# Mutating a minibinder against a HAD family hydrolase

A proline sat in a surface loop of the target, a HAD family hydrolase from Eubacteriales, with side chains from both main helices of an 88-residue minibinder gathered around its ring. The structures and binding outcomes that follow all came from computation, and none was measured.

Target sequence: MTEQNNTKTQGILFDLDGTLWDSSVQVVEAFNIVLAQQPDINRQITLQDMQSWMGLQMDEIGRRLLGGYDVDDARIREIMRACETYEIEYLLQHGGCPYPGVREVLEELSRKYFLAIVSNCQKGYIEAFLDYYQLNEYISDKESFGGTGLPKGENIRLVCERNHLERAVYLGDIEGDYRSACMAGIPFIHAAYGFGTISDPVPAIHSLRELPEAAAEVLDSIRA

Starting binder: GESRLEREIRRIRKELAVAIREYDEALFLLKAQKRKNEAVGTENASSAAKMLLLAYYLAMEAASMKVWHIEERLHRVRKALERERAAQ

The two are predicted to dock like this:
Amino acid sequence: MTEQNNTKTQGILFDLDGTLWDSSVQVVEAFNIVLAQQPDINRQITLQDMQSWMGLQMDEIGRRLLGGYDVDDARIREIMRACETYEIEYLLQHGGCPYPGVREVLEELSRKYFLAIVSNCQKGYIEAFLDYYQLNEYISDKESFGGTGLPKGENIRLVCERNHLERAVYLGDIEGDYRSACMAGIPFIHAAYGFGTISDPVPAIHSLRELPEAAAEVLDSIRA
Amino acid sequence: GESRLEREIRRIRKELAVAIREYDEALFLLKAQKRKNEAVGTENASSAAKMLLLAYYLAMEAASMKVWHIEERLHRVRKALERERAAQ
């Protein structure tokens, strides 16, 4: 074999939003298209609205968005589900804002490492990203909260276990990503170009092009 | 000694470097405005501050798409060079 089988047993697992791309503008636009079609409301979301609601559950977002209207909870849930469904369609048609270097870095790393995406997104969201940018060939596995119902740390562990990874590193941009990597028992690299900061000292990259060196430092110092 | 495809890659990398600097500037302005709006509380940010944040986001989106298109062109030429070298 082959193989440089250690390449197949060492993984780099990625968050998506804030790490490989920023989809915020496109998600706001998708929501606003659906909202404009609803005859019983006349509200539009700003980017600042969406940013202030990040991290809230969809039912709470729906109440904040629609609570001043004469609509019941079932109608709120109906509108919010339509927004989520159209979000996937919209991203498949329009994409988002990939960070510089995404294709070249994934192509390079996929030659040496097992690459996977693990995200708290709905089912179909990771696929929209990979399909729009034609990046499927570089990504060997993917998992989402929408796929399993599990917290991100458990999904990281699940991906590592089902692919028999001996070592892995998680790349993410916010404190929750770091805590999820800790829960899964793997090291973390901070995508400092993303949305957030990390409370503890961790390795950081300031562009995706820095990832090959940073990942090698983490993974190549640990051998089976 | 550079081949035609190697010269094209060098030209594209120069174009890419410019586009990435424009992206980095757009990202810097976006992050600075976001911190400014957060410092006064999101509900307290003025209409002008909210509009400026949106403008910086749209500029960053435009810069990102420009970088992406240049990177895809670079990818195609790099693949062409790889095919040329494998055929020799």

That proline was target P100, part of a loop that included C97, P98 and G101. The binder's second helix ran along this loop, reaching target D22 toward one end and R103 and E107 toward the other. Its first helix also met the target backbone at A192 and Y193. Each trial was made on the best design so far, called the working design, and compared with it.

## Trial 1: L27Y

Binder L27, in the first helix, only grazed target Y193 and was replaced by tyrosine. The modelled interaction stayed about as strong, and the mutation was not kept.

The new ring lay against target Y193, and the tyrosine hydrogen bonded to that residue's backbone. A polar group gives up bonds to water when it enters an interface, which may explain why the added contact brought no clear gain.

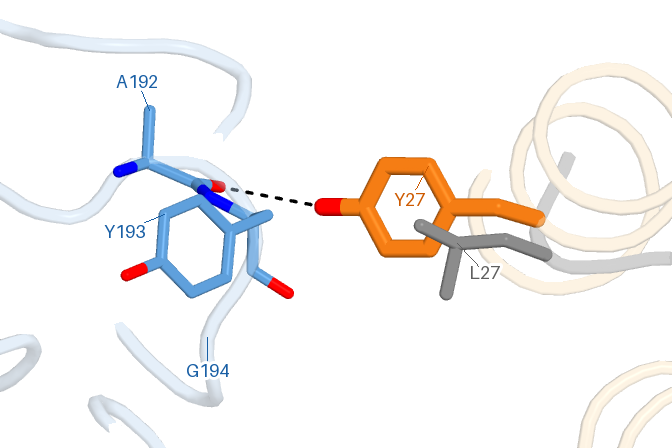
Binder L27Y beside target A192, Y193 and G194, with the old side chain gray, the new one orange and target residues blue. In every panel, a dashed line is a polar contact in that particular model; only those that persist from model to model count as bonds in the text.

## Trial 2: R13K and E71Y

In the first helix, binder R13 formed a salt bridge with target E104. In the second, binder E71 rested on target P100 and hydrogen bonded to the backbone of G101. They became lysine and tyrosine, respectively. Computed binding hardly moved, and neither mutation was retained.

K13 had no lasting partner, while Y71 lay against target G101 and E104. Binder I20 gained contact with target R209, and binder R78 lost its salt bridge to target E107. New packing may have offset the lost polar contacts, though the two mutations could not be judged separately.

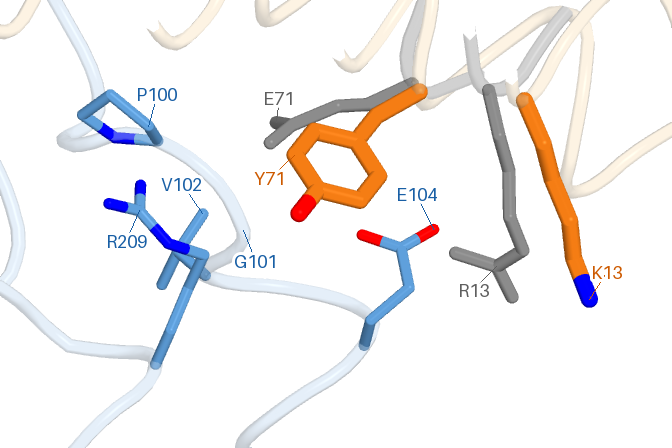
Binder E71Y and R13K, with target P100, G101, V102, E104 and R209.

## Trial 3: E61D

Binder E61, in the second helix, hydrogen bonded to target Q26 and touched C97. Shortening it to aspartate left the modelled interface about as good as before, so glutamate stayed.

D61 still touched target C97 but no longer bonded to Q26, suggesting that this hydrogen bond was worth little.

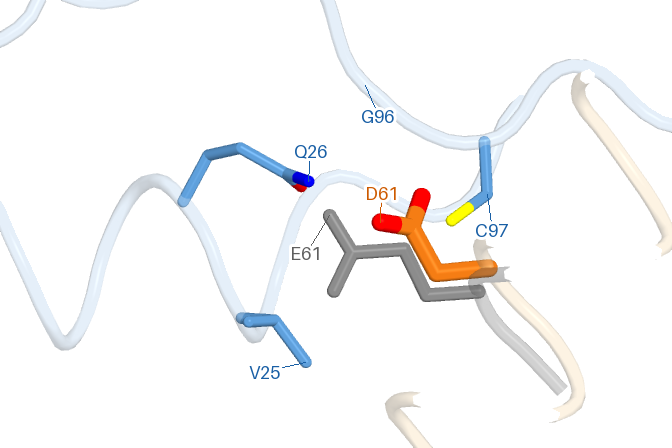
Binder E61D near target V25, Q26, G96 and C97.

## Trial 4: S64E

One helical turn along, binder S64 sat against target C97 and hydrogen bonded to the backbone of P98. Glutamate in its place was predicted to destabilize the complex severely and was discarded.

E64 kept the contact with C97, but lost the backbone bond and brought a negative charge close to target D22. Serine's hydroxyl can donate a hydrogen bond to a backbone carbonyl, whereas a charged carboxylate cannot. The lost bond and the repulsion probably both contributed.

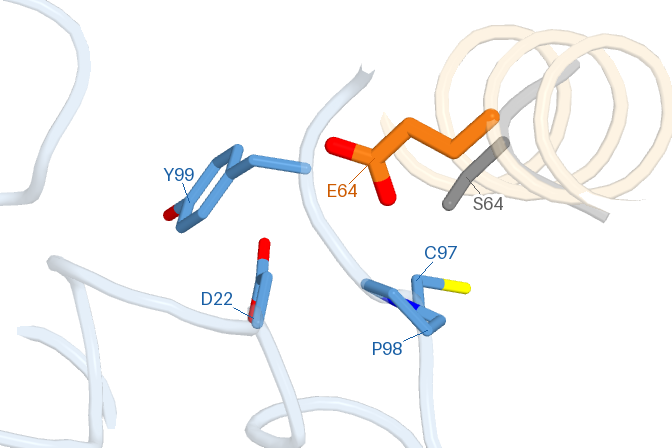
Binder S64E with target D22, C97, P98 and Y99.

## Trial 5: Y23Q

Binder Y23, in the first helix, leaned on target P100 and was changed to glutamine. The modelled interaction became much weaker, and the working design kept its tyrosine.

Q23 still reached the proline, but binder V67 lost its own contact with it. Aromatic faces pair well with proline rings, and a flexible amide was probably a poor substitute that also loosened the neighboring packing.

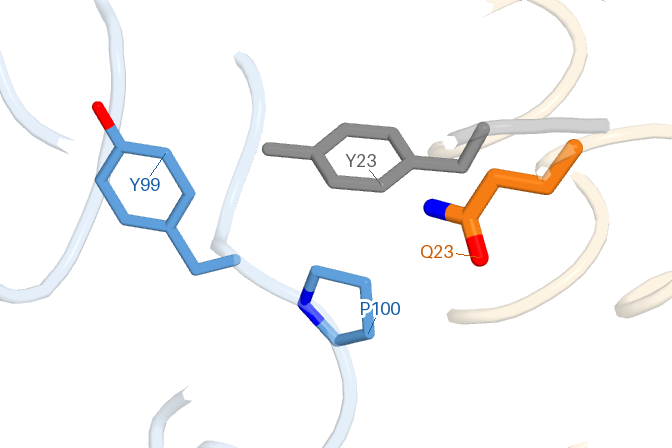
Binder Y23Q next to target Y99 and P100.

## Trial 6: A45H

Binder A45, in the loop between the helices, made no persistent contact with the target. With histidine there, computed binding was essentially unchanged, and the mutation was dropped.

H45 touched target Q48 and hydrogen bonded to it. Such a bond at the edge of an interface competes with water and may add little.

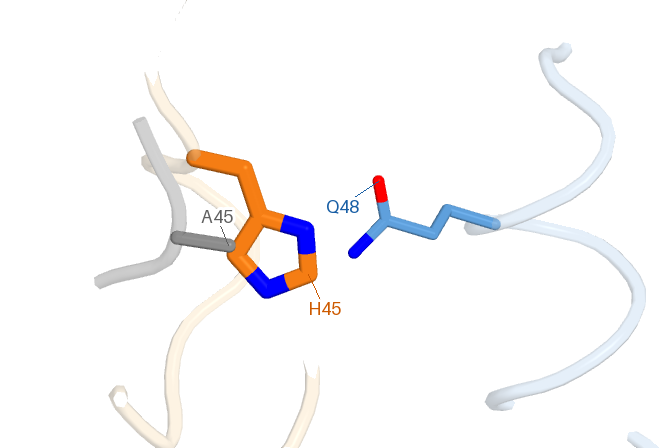
Binder A45H and target Q48.

## Trial 7: K50Y

Binder K50, early in the second helix, also lay against target Q48. Tyrosine here was predicted neither to stabilize nor to destabilize the complex appreciably, so lysine remained.

Y50 only brushed Q48. Elsewhere, binder I20 met target R209 and binder K31 met target Y193. Either these gains balanced the loss, or none of these contacts counted for much.

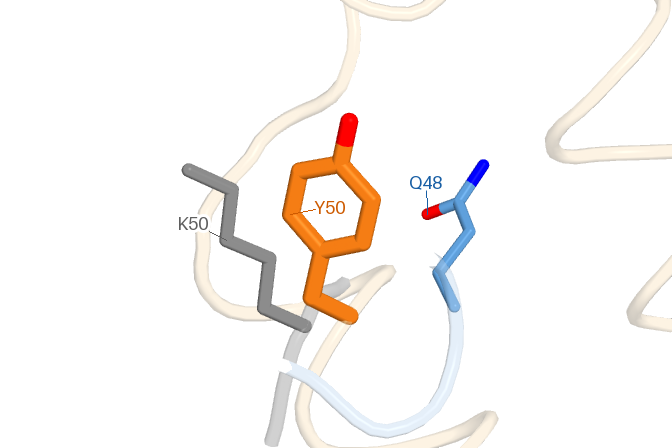
Binder K50Y and target Q48.

## Trial 8: K31I

Binder K31, in the first helix, hydrogen bonded to the backbone of target A192 and Y193. It was exchanged for isoleucine. The modelled interface held roughly level, and the working design was left alone.

I31 made no regular contact with the target. The lysine's bonds thus appeared dispensable, perhaps because holding a long, flexible side chain in place cost about as much as they returned.

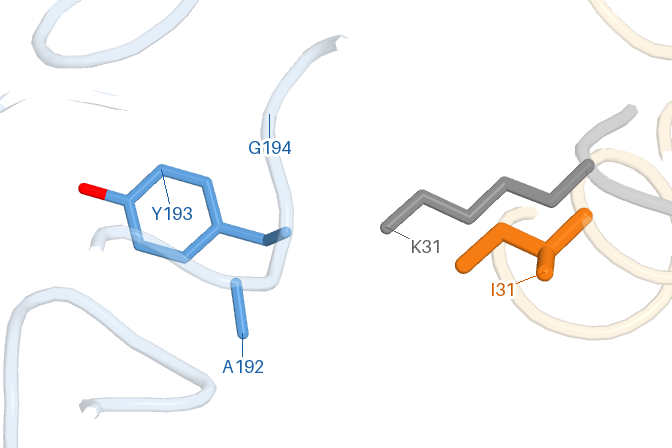
Binder K31I near target A192, Y193 and G194.

## Trial 9: M60R

Binder M60, in the second helix, made only glancing contact with target D22 and was mutated to arginine. Computed binding went up, and M60R entered the working design.

R60 lay against D22 and formed a salt bridge with it. The likely reason for the gain was that a complementary charge replaced a neutral side chain. This mirrored trial 4, where a negative charge near the same aspartate had accompanied a large predicted loss.

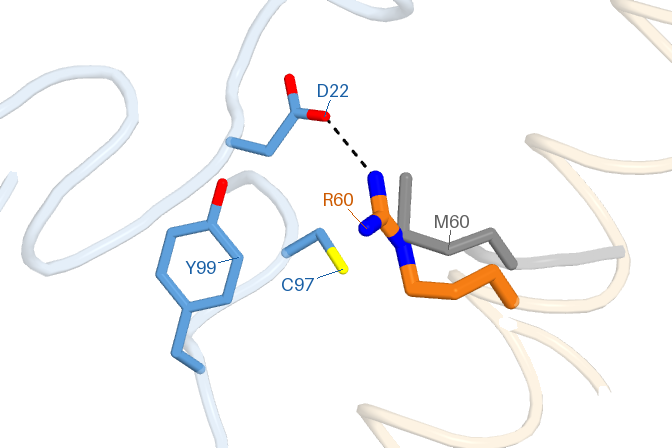
Binder M60R with target D22, C97 and Y99.

## Trial 10: T42A

Binder T42, in the connecting loop, touched target Q48. Trimming it to alanine made no real difference to the modelled interaction, and threonine was retained.

A42 still touched Q48, so the threonine's hydroxyl and extra methyl group seemed unnecessary.

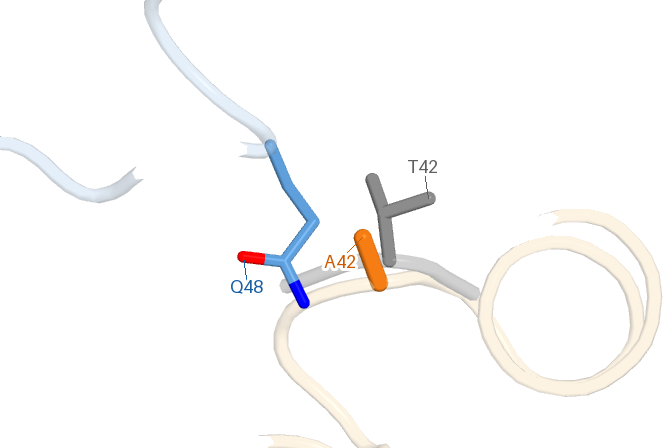
Binder T42A and target Q48.

## Trial 11: W68F

Binder W68, in the second helix, nestled against target P98, V102 and Y133. It was replaced by phenylalanine. The modelled interface improved, and W68F joined M60R in the working design.

F68 kept the contacts with P98 and Y133 and gave up the one with V102. The contacts alone did not explain the gain, although the smaller ring may have fitted this hydrophobic patch more comfortably.

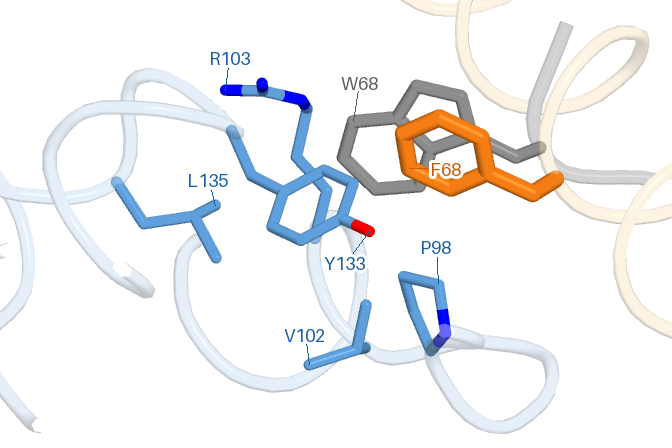
Binder W68F among target P98, V102, R103, Y133 and L135.

## Trial 12: Y57N and F68M

Binder Y57, in the second helix, hydrogen bonded to target D22 and Q51, and lay against those residues as well as V25 and L47. Binder F68 contacted target P98 and Y133. With asparagine at 57 and methionine at 68, computed binding fell sharply, and both mutations were rejected.

N57 touched only target V25 and L47, having lost the hydrogen bonds, while M68 kept the phenylalanine's partners. Binder R60 gained contact with target C97, but binder M65 lost it. Binder K31 and K34 also lost their backbone bonds to target A192 and F195, respectively. The larger local change was at 57, but the loss of either ring could have contributed.

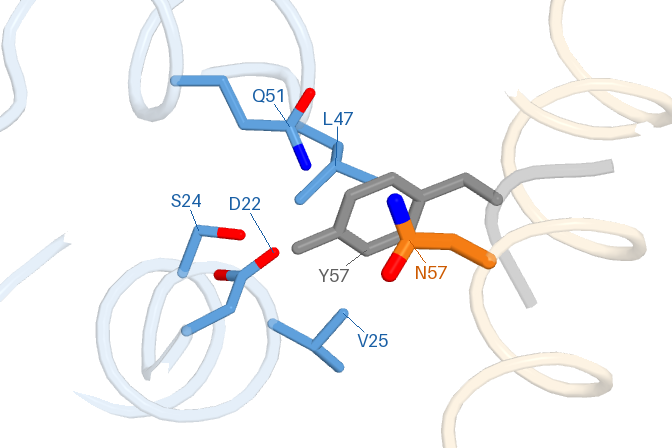
Binder Y57N with target D22, S24, V25, L47 and Q51.

## Trial 13: T42L and R60K

Binder T42, which touched target Q48, became leucine, and binder R60, paired with target D22, became lysine. The modelled interaction was about as strong as before, so the working design kept threonine and arginine.

L42 made no consistent target contact, while K60 preserved the salt bridge. Binder Y57 and E61 both lost touch with target V25, and E61 also lost its bond to target Q26 and sat near the like charge of D22. Tolerance of these shifts suggested that positive charge at 60 mattered more than the particular side chain carrying it.

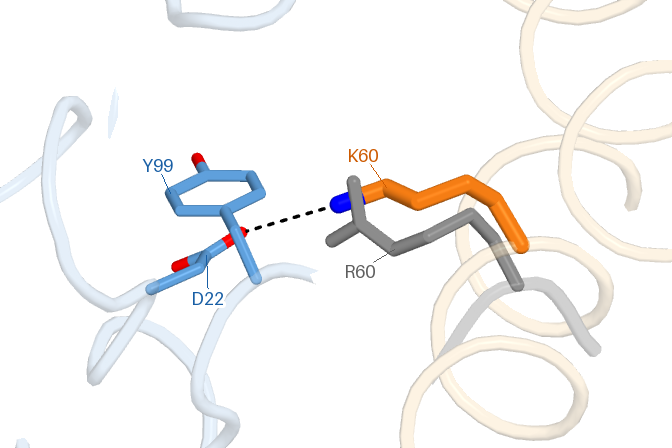
Binder R60K beside target D22 and Y99.

## Trial 14: Y57D

Binder Y57, with its hydrogen bonds to target D22 and Q51 and its contacts with V25 and L47, was now changed alone, to aspartate. This was predicted to destabilize the complex and was not adopted.

D57 kept a hydrogen bond to Q51, but lost the ring's packing and placed a negative charge near D22. Binder T42 also lost contact with target Q48. Both short replacements at 57 had given up the bond to D22 and much of the packing, so the tyrosine's reach and bulk probably mattered, with repulsion an added cost here.

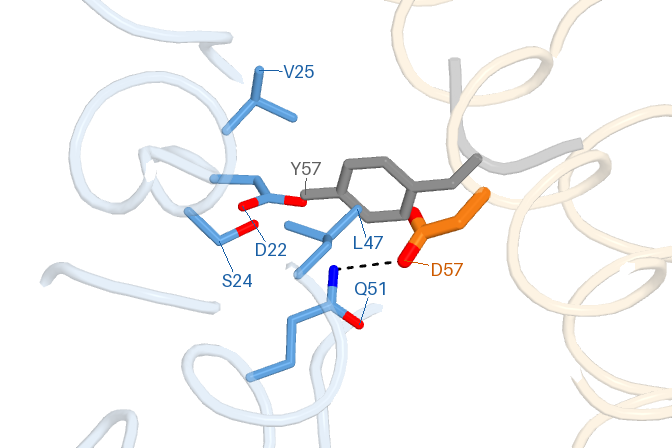
Binder Y57D with target D22, S24, V25, L47 and Q51.

## Trial 15: L30W and E61L

Binder L30, in the first helix, had no stable partner on the target. Binder E61 touched target V25 and C97 and hydrogen bonded to Q26. They became tryptophan and leucine, respectively. The modelled interaction grew stronger, and both mutations were carried forward.

W30 reached target F195, and L61 settled against target D22 and C97. Binder Y57 traded target V25 for F195, binder L27 came to rest on target Y193, and binder K31 bonded to the backbone of target G194. Binder T42 lost contact with target Q48. Aromatic packing around F195 and removal of a negative charge near D22 were both plausible causes, and this trial could not separate them.

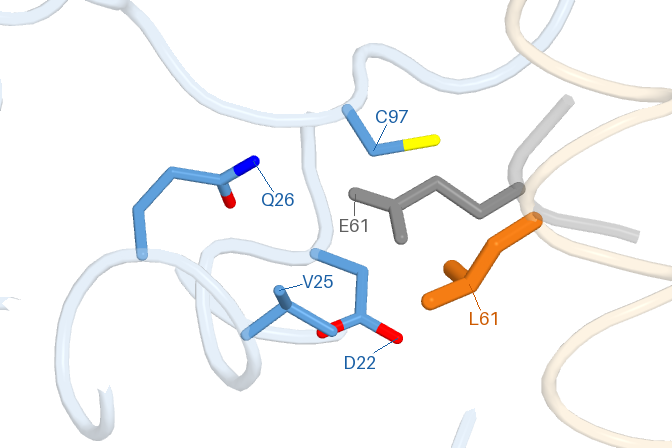
Binder E61L near target D22, V25, Q26 and C97.

## Trial 16: L61S

Binder L61, lying against target D22 and C97, was reduced to serine. Computed binding stayed about the same, and leucine was kept.

S61 made only faint contact with either residue, so the leucine's packing appeared to add little. The preceding gain may therefore have come from W30, from removing the glutamate, or from both.

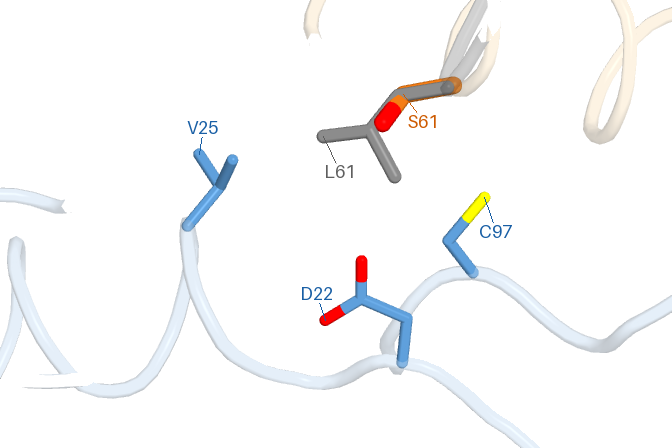
Binder L61S near target D22, V25 and C97.

## The final design

The best design overall carried L30W, M60R, E61L and W68F. Its computed binding was far above that of the starting binder, and its interface was predicted with confidence.

Final binder: GESRLEREIRRIRKELAVAIREYDEALFLWKAQKRKNEAVGTENASSAAKMLLLAYYLARLAASMKVFHIEERLHRVRKALERERAAQ

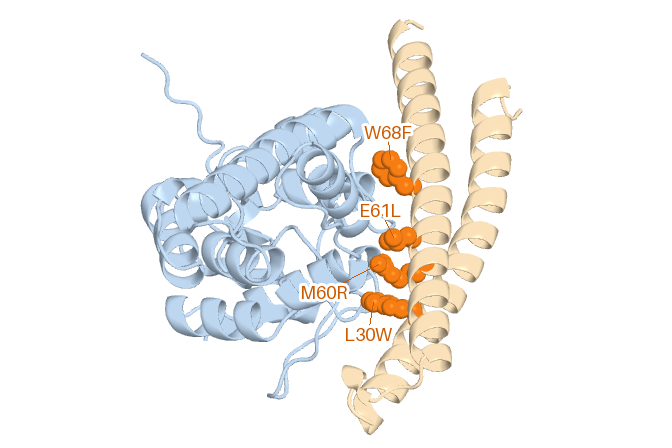
The whole final complex, with the target pale blue, the binder pale orange and side chains that differ from the start as orange spheres.

## What this target wants from a binder

Around target D22, the predictions favored a positive charge at binder position 60, with lysine apparently serving as well as arginine. They also favored tyrosine at 57, long enough to hydrogen bond to D22 while covering nearby hydrophobic surface. Acidic residues at 57 and 64 were best avoided, although position 61 accepted varied side chains.

Along the target's C97 to P100 loop, the models preferred tyrosine to glutamine at binder 23, against P100, and a small hydrogen bond donor, serine, at 64, facing the P98 backbone. At binder 68, phenylalanine suited target P98 and Y133 better than the bulkier tryptophan. Tryptophan at binder 30, against target F195, was favored together with leucine at 61, but was never tested alone.

Changing contacts with target Q48, or backbone bonds around target Y193, made little predicted difference. The salt bridges from binder E72 and K79 to target R103 and E107 were present in the final model but untested. Overall, the predictions favored well-fitted aromatic rings on the target's hydrophobic patches, a preserved serine at 64 and a complementary charge beside D22.